Researcher: The binder covers a mostly helical surface on a winged helix-turn-helix transcriptional regulator from Bacillota, where hydrophobic side chains lie among charged ones.

The target sequence is: MENISKLNAAIYRNAQSIMNFKLRDLDIKSGQHDFFYVISKIEGISQKELSEHLYIGKSTTAKAVKSLVENGYVKRVKDQKDKRIYKLYLTDKGKEISFKIEATFLELVSTFSKCLSDKEEEQTLQALKKILNTLHEEKNKINSDID

The starting design, a 73-residue minibinder, is: PVNREQMREVAREMARLAEEGERGGVSARILAEAYELMARVFREVAGDPELRREARRVMRLLEEAYREARRRR

Folding the sequences together gives this model.
Amino acid sequence: MENISKLNAAIYRNAQSIMNFKLRDLDIKSGQHDFFYVISKIEGISQKELSEHLYIGKSTTAKAVKSLVENGYVKRVKDQKDKRIYKLYLTDKGKEISFKIEATFLELVSTFSKCLSDKEEEQTLQALKKILNTLHEEKNKINSDID
Amino acid sequence: PVNREQMREVAREMARLAEEGERGGVSARILAEAYELMARVFREVAGDPELRREARRVMRLLEEAYREARRRR
């Protein structure tokens, strides 16, 4: 835990473990709660936009969406203006569980606030955003070099 | 359709969050989001007066915690 990269990985693994435990009675695979959450907050989001919003690759996003559809939580609807685009919505079954998932995320995030002042939290958010944007730009350069 | 037991569980969790907020353990932003969640719960339990009263009670607790969190800034 001596550098930012190792610490971020450990924080993510522990947060994911907590989320999996608290939501263990739902048919949502480990790590897919984030996809459900974003869809619940931004109904009508496309699969591409979801991938971009979470900074997660297209293949991983597709697998998560497929799982959520197969479990009956999410439905894909063709956009009427551009039928090449599928928009994602919660089903009635998905809407029922969305309150629990949202409450659980708020509880998790509040755990971070227990040990941080408002100033520390804001500074941490800004630093993490800078790191994330830099990594995203580096990934884009790597993809450009392949082409 | 409303899952009443799930809504009661959500209300209990958000009441606990409000208590933590009163003690300074929760940021004002998170408390505001919890309030908005409980407002949606309140609307979803329209046919259950007891659960609506509980949701409204938790909303007041979250509002009080929010004011306290704002004062600590």
């Amino acid at each position: 835990m001596e550098n930012i990269s190792k610490l971020n990985a450990a924080i993510y693994r522990n947060a994911q473990s907590i989320m999996n435990f608290k939501l263990r009675d739902l048919d949502i695979k480990s790590g897919q709660h984030d996809f459900f959450y974003v869809i619940s907050k931004i109904e009508g989001i496309s699969q591409k936009e979801l991938s971009e919003h979470l900074y997660i690759g297209k293949s991983t996003t597709a697998k998560a969406v497929k799982s959520l559809v197969e479990n009956g939580y999410v439905k894909r609807v063709k956009d009427q203006k551009d039928k090449r685009i599928y928009k994602l919505y919660l089903t009635d079954k998905g809407k029922e569980i969305s309150f629990k998932i949202e409450a659980t995320f708020l509880e998790l995030v509040s755990t971070f606030s227990k040990c941080l002042s408002d100033k520390e939290e804001e500074q941490t958010l800004q630093a993490l955003k800078k790191i994330l944007n830099t990594l995203h730009e580096e990934k884009n350069k790597i993809n450009s070099d392949i082409d | 359709p409303v899952n009443r037991e799930q809504m009661r569980e959500v209300a209990r969790e958000m009441a606990r969050l409000a208590e933590e907020g009163e003690r300074g353990g929760v940021s004002a932003r998170i408390l505001a989001e919890a309030y908005e969640l409980m407002a949606r719960v309140f609307r979803e339990v329209a046919g259950d007066p007891e659960l609506r009263r509980e949701a409204r009670r938790v909303m007041r607790l979250l509002e009080e915690a929010y004011r306290e969190a704002r004062r600590r800034r």

How do they meet?

Modeller: Binder helices 1 and 2 lie against the target's F99, A103, L106 and V109, with salt bridges to nearby lysines and glutamates. All structures and changes in binding here are predictions, not measurements. Each candidate makes one substitution in the baseline, the best design so far, and is compared with it.

Researcher: E20, on binder helix 1, forms a salt bridge with the target's K114. What does E20D do?

Modeller: It is predicted to be neutral, so the baseline stays. Aspartate keeps the charge but is a carbon shorter and only grazes K114, which suggests that this bridge contributes little.

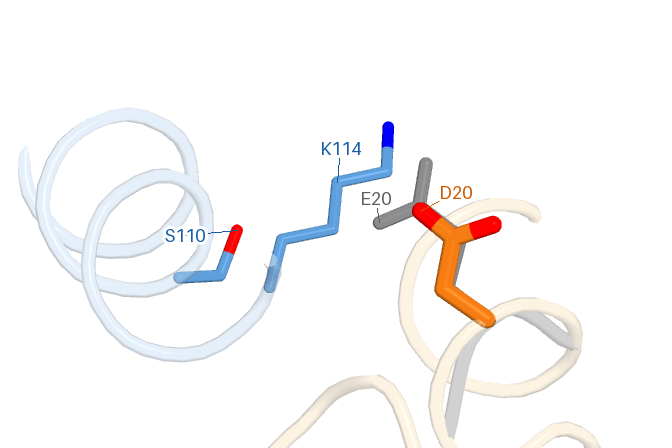
E20D beside target S110 and K114, with the old side chain gray, the new one orange and target residues blue. Dashes in these pictures mark polar contacts in a single prediction; the text goes by what most predictions agree on, which may be fewer bonds.

Researcher: M14, on the same helix, rests against the target's A103. What about M14V?

Modeller: This candidate is predicted to bind much more weakly. It has no reliable placement on the target, so its contacts are unknown. Valine may be too short to fill methionine's space, and its branching near the backbone suits helices less well.

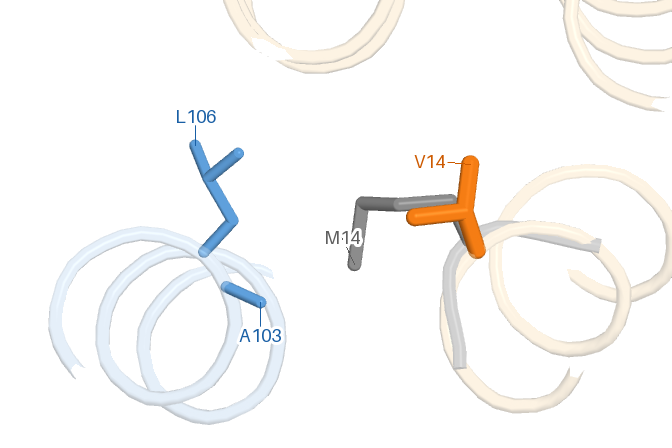
M14V laid onto the baseline's pose, with target A103 and L106.

Researcher: On binder helix 2, V41 touches the target's F99. How does V41F fare?

Modeller: It is expected to reduce affinity sharply, and no convincing bound arrangement emerges. Aromatic rings can pack well together, but there may be room here only for something as compact as valine.

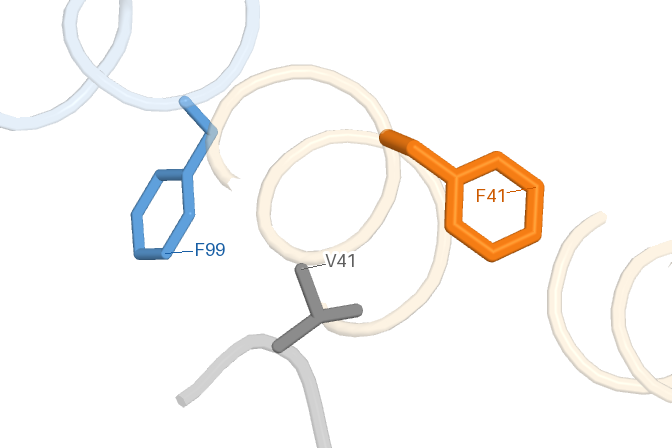
V41F laid onto the baseline's pose, with target F99.

Researcher: Q6, early in binder helix 1, lies against the target's K100. What happens with Q6L?

Modeller: The candidate is predicted to bind more tightly and becomes the baseline. Leucine contacts both E96 and K100 on the target. The binder's N3 also settles against E96, and its V10 and E13 against K100. Charged side chains have hydrocarbon stems, and leucine probably suits those stems better than glutamine does.

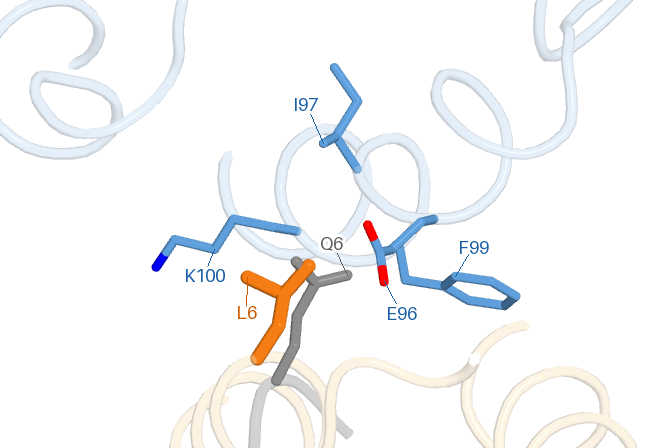
Q6L with target E96, I97, F99 and K100.

Researcher: E44, on binder helix 2, contacts the target's F99. What does E44F do?

Modeller: It is expected to enhance affinity, and joins L6 in the baseline. The ring keeps F99 and also reaches the target's D92, K95 and E96. Elsewhere, binder M7 gains packing with target E96 and binder E20 with target K114, while binder N3 loses its packing with E96. Broader coverage may explain the gain, as may removing a negative charge near acidic residues.

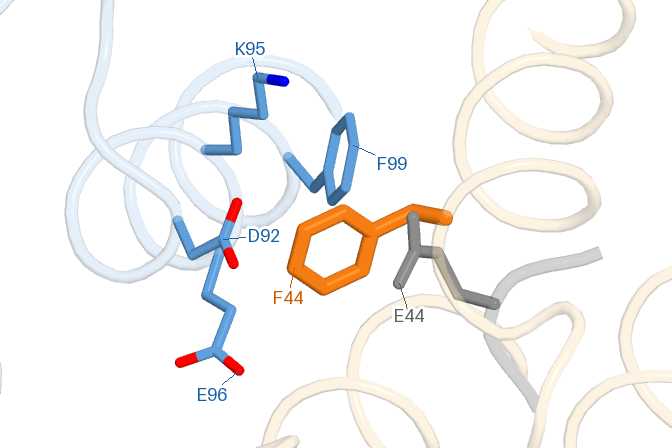
E44F with target D92, K95, E96 and F99.

Researcher: R16, on binder helix 1, makes a salt bridge with the target's E107. And R16Q?

Modeller: That is predicted to be neutral, and R16 stays. Glutamine makes no lasting contact with the target. The bridge may be worth little because water competes for both charges.

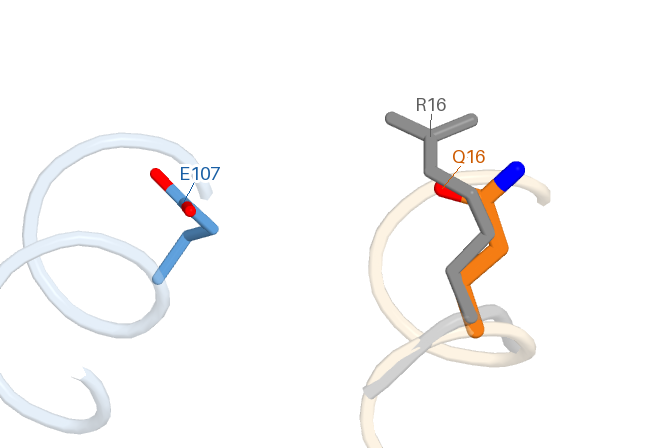
R16Q with target E107.

Researcher: The binder's M14 now touches both A103 and L106 on the target. What about M14R?

Modeller: It is predicted to be strongly deleterious, leaving no dependable pose. Arginine has length, but would bring a charge into a hydrophobic patch. Together with valine, it suggests that this position needs both reach and nonpolar character.

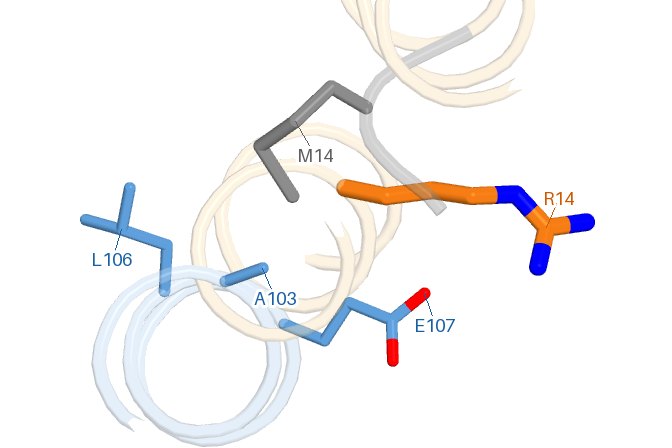
M14R laid onto the baseline's pose, with target A103, L106 and E107.

Researcher: Back at the bridge between binder R16 and target E107, what does R16N do?

Modeller: Affinity is expected to stay about the same, and the baseline holds. Asparagine has no persistent target contact, so the bridge again appears dispensable.

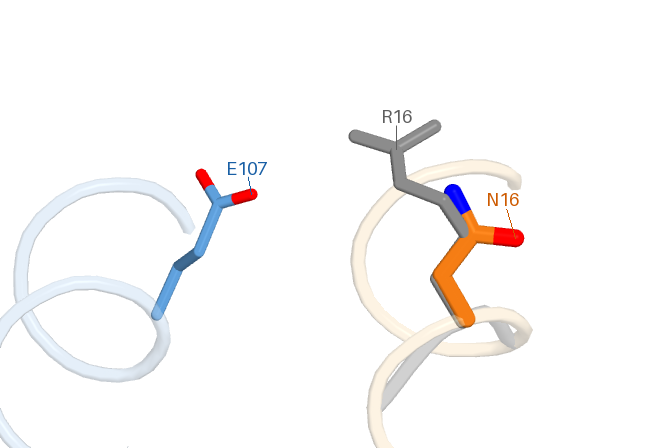
R16N with target E107.

Researcher: And R16A, which cuts that partner of target E107 down to a methyl group?

Modeller: It too is predicted to be neutral and is not kept. Alanine does not engage the target either. Since glutamine, asparagine and alanine all serve about as well as arginine, this side chain probably adds little.

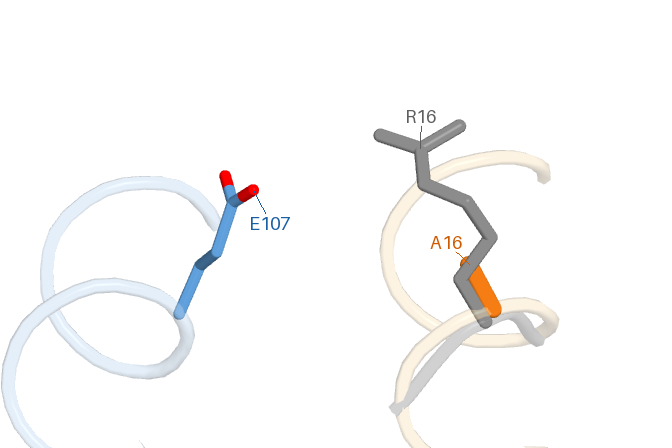
R16A with target E107.

Researcher: E33, on binder helix 2, leans on the target's L106. How does E33H fare?

Modeller: The candidate is predicted to bind about as tightly as the baseline, which keeps E33. Histidine still lies against L106, so that contact does not seem to require a negative charge.

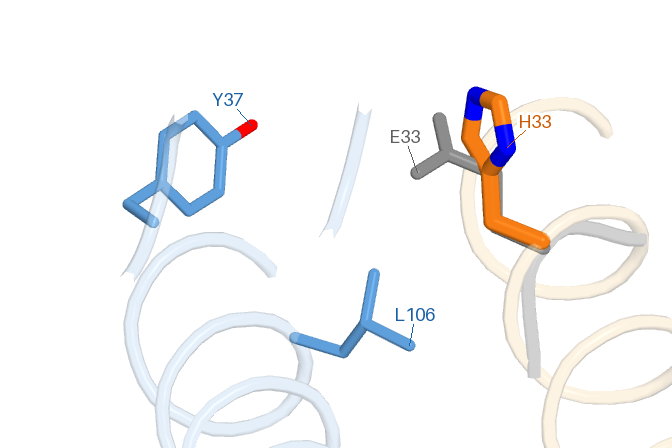
E33H with target Y37 and L106.

Researcher: What about E33R, at that same contact with target L106?

Modeller: It is expected to reduce affinity greatly, and the binder's placement becomes uncertain. Losing the acid is unlikely to be the cause, given the histidine result. Arginine's greater length or full positive charge may be hard to accommodate.

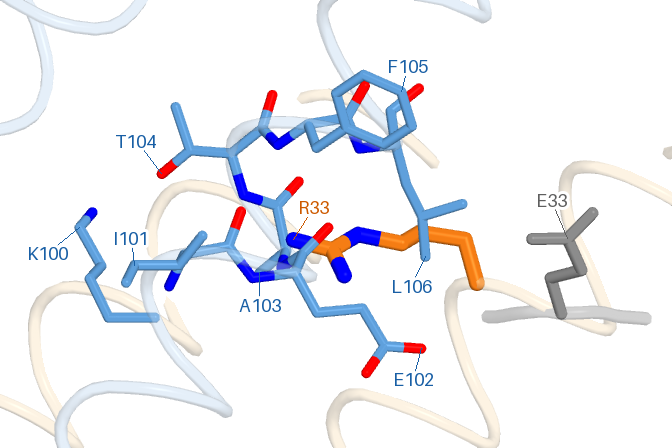
E33R laid onto the baseline's pose, with target residues K100 through L106.

Researcher: I30, also on binder helix 2, sits against the target's V109 and S110. What does I30M do?

Modeller: This candidate is predicted to bind far more weakly. The pose shifts and methionine holds no stable target contact. Packing is also lost between binder E20 and target K114, and between binder V26 and target S110. Isoleucine's compact, branched shape may seat this end of the binder in a way that flexible methionine cannot.

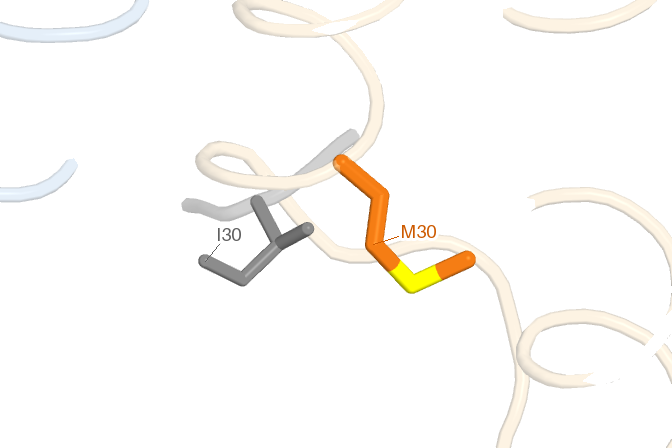
I30M with the baseline laid onto the new pose and no target residue near enough to draw.

Researcher: E13, on binder helix 1, packs and forms a salt bridge with the target's K100, but lies near the like charge of its E107. And E13A?

Modeller: It is predicted to be neutral, so E13 remains. Alanine gives up K100 and touches E107 instead. Losing an attraction and relieving a repulsion may roughly cancel.

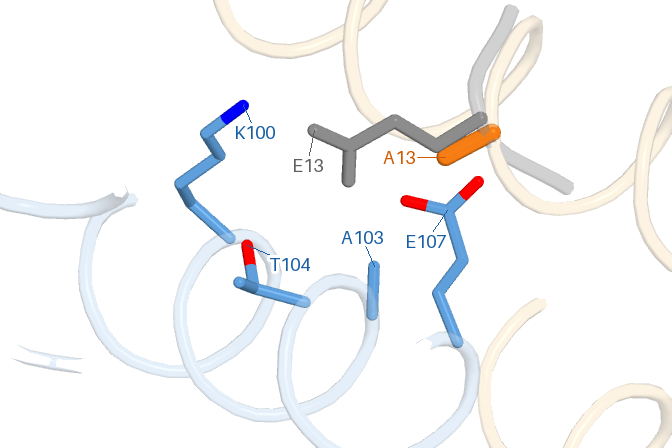
E13A with target K100, A103, T104 and E107.

Researcher: P1, in the binder's opening loop, only brushes the target's E96. What happens with P1I?

Modeller: It is predicted to be strongly deleterious. Isoleucine finds no consistent partner on the target, but proline had hardly any contact to lose, so the contacts do not explain this result.

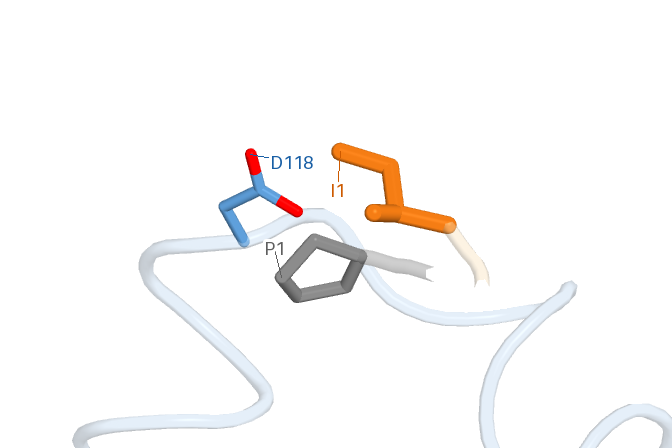
P1I with the baseline laid onto the new pose, showing target D118.

Researcher: A34, on binder helix 2, just reaches the target's L106. How does A34V fare?

Modeller: The candidate is predicted to bind much more weakly, with no trustworthy pose. Valine's extra methyl groups might crowd the interface or the binder's own helices, and it is less favorable in a helix than alanine.

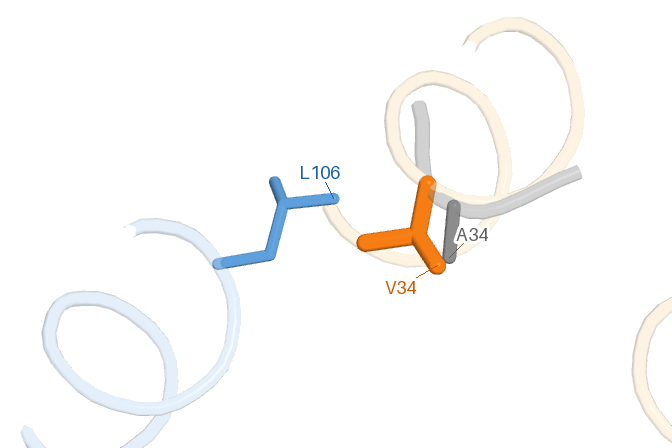
A34V laid onto the baseline's pose, with target L106.

Researcher: M7, on binder helix 1, lies against the target's E96 and F99. What does M7K do?

Modeller: It is expected to reduce affinity substantially. The binder shifts, putting K7 against target L106 and V10 against target A103. The target's E96 loses its backbone hydrogen bond from binder N3 and its packing with binder L6, while binder E13 stops packing against target K100. Although lysine could in principle pair with E96, its charge is probably unwelcome beside F99.

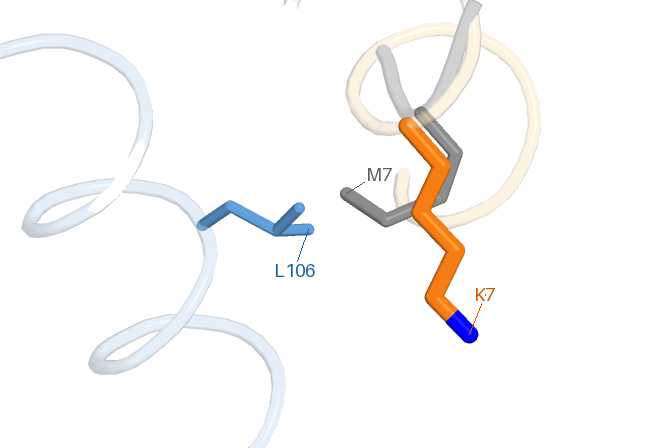
M7K with the baseline laid onto the new pose, showing target L106.

Researcher: The binder's F44 covers the target's D92, K95, E96 and F99. What about F44H?

Modeller: It is predicted to be neutral, and F44 stays. Histidine loses K95 but keeps D92, E96 and F99, adding a hydrogen bond to E96. Binder E20 also loses its packing with target K114. A flat ring without a negative charge may be what suits this spot, even if it is polar.

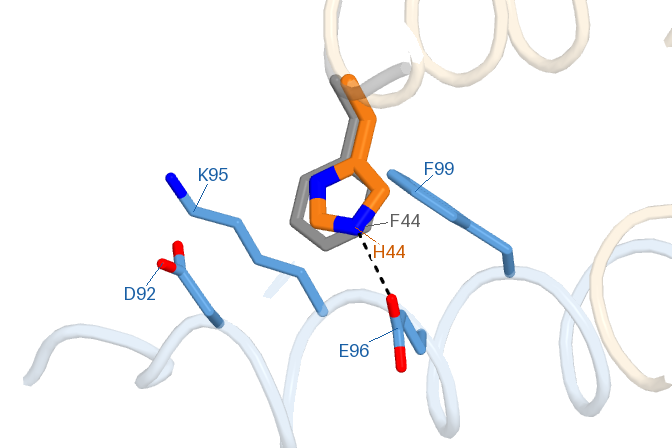
F44H with target D92, K95, E96 and F99.

Researcher: Which design comes out best overall?

Modeller: The one carrying Q6L and E44F. It is predicted to bind much more tightly than the starting design, and its interface is modelled with confidence.

Its sequence is: PVNRELMREVAREMARLAEEGERGGVSARILAEAYELMARVFRFVAGDPELRREARRVMRLLEEAYREARRRR

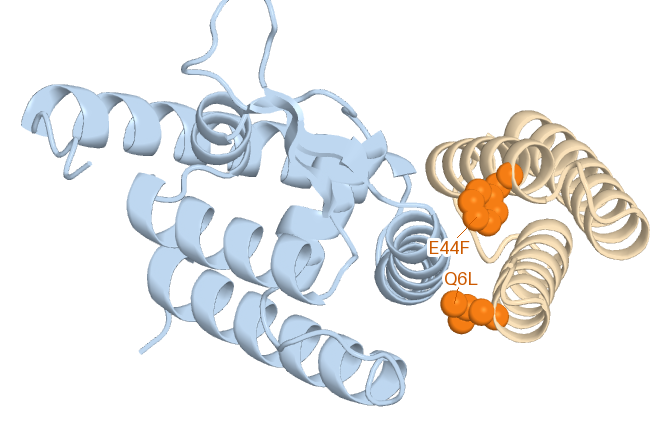
The whole final complex, with the target pale blue, the binder pale orange and the Q6L and E44F side chains as orange spheres.

Researcher: What does this target want from a binder?

Modeller: The predictions favor closely fitted, largely nonpolar packing along the target surface from D92 to S110. On binder helix 1, that means leucine at 6 against the stems of target E96 and K100, methionine at 7 beside target F99, and methionine at 14 over target A103 and L106.

On binder helix 2, they favor branched isoleucine at 30, small alanine at 34, compact valine at 41 and a ring at 44, either phenylalanine or histidine. Position 33 accepts glutamate or histidine. The binder's L37 also lies in the middle of the interface, though no candidate tests it.

The salt bridges from binder positions 13, 16 and 20 each appear expendable. The predictions argue against positive charge at 7 or 14, arginine at 33, valine at 14, methionine at 30 and added bulk at 34 or 41. They also favor proline over isoleucine at 1, for reasons the contacts leave open.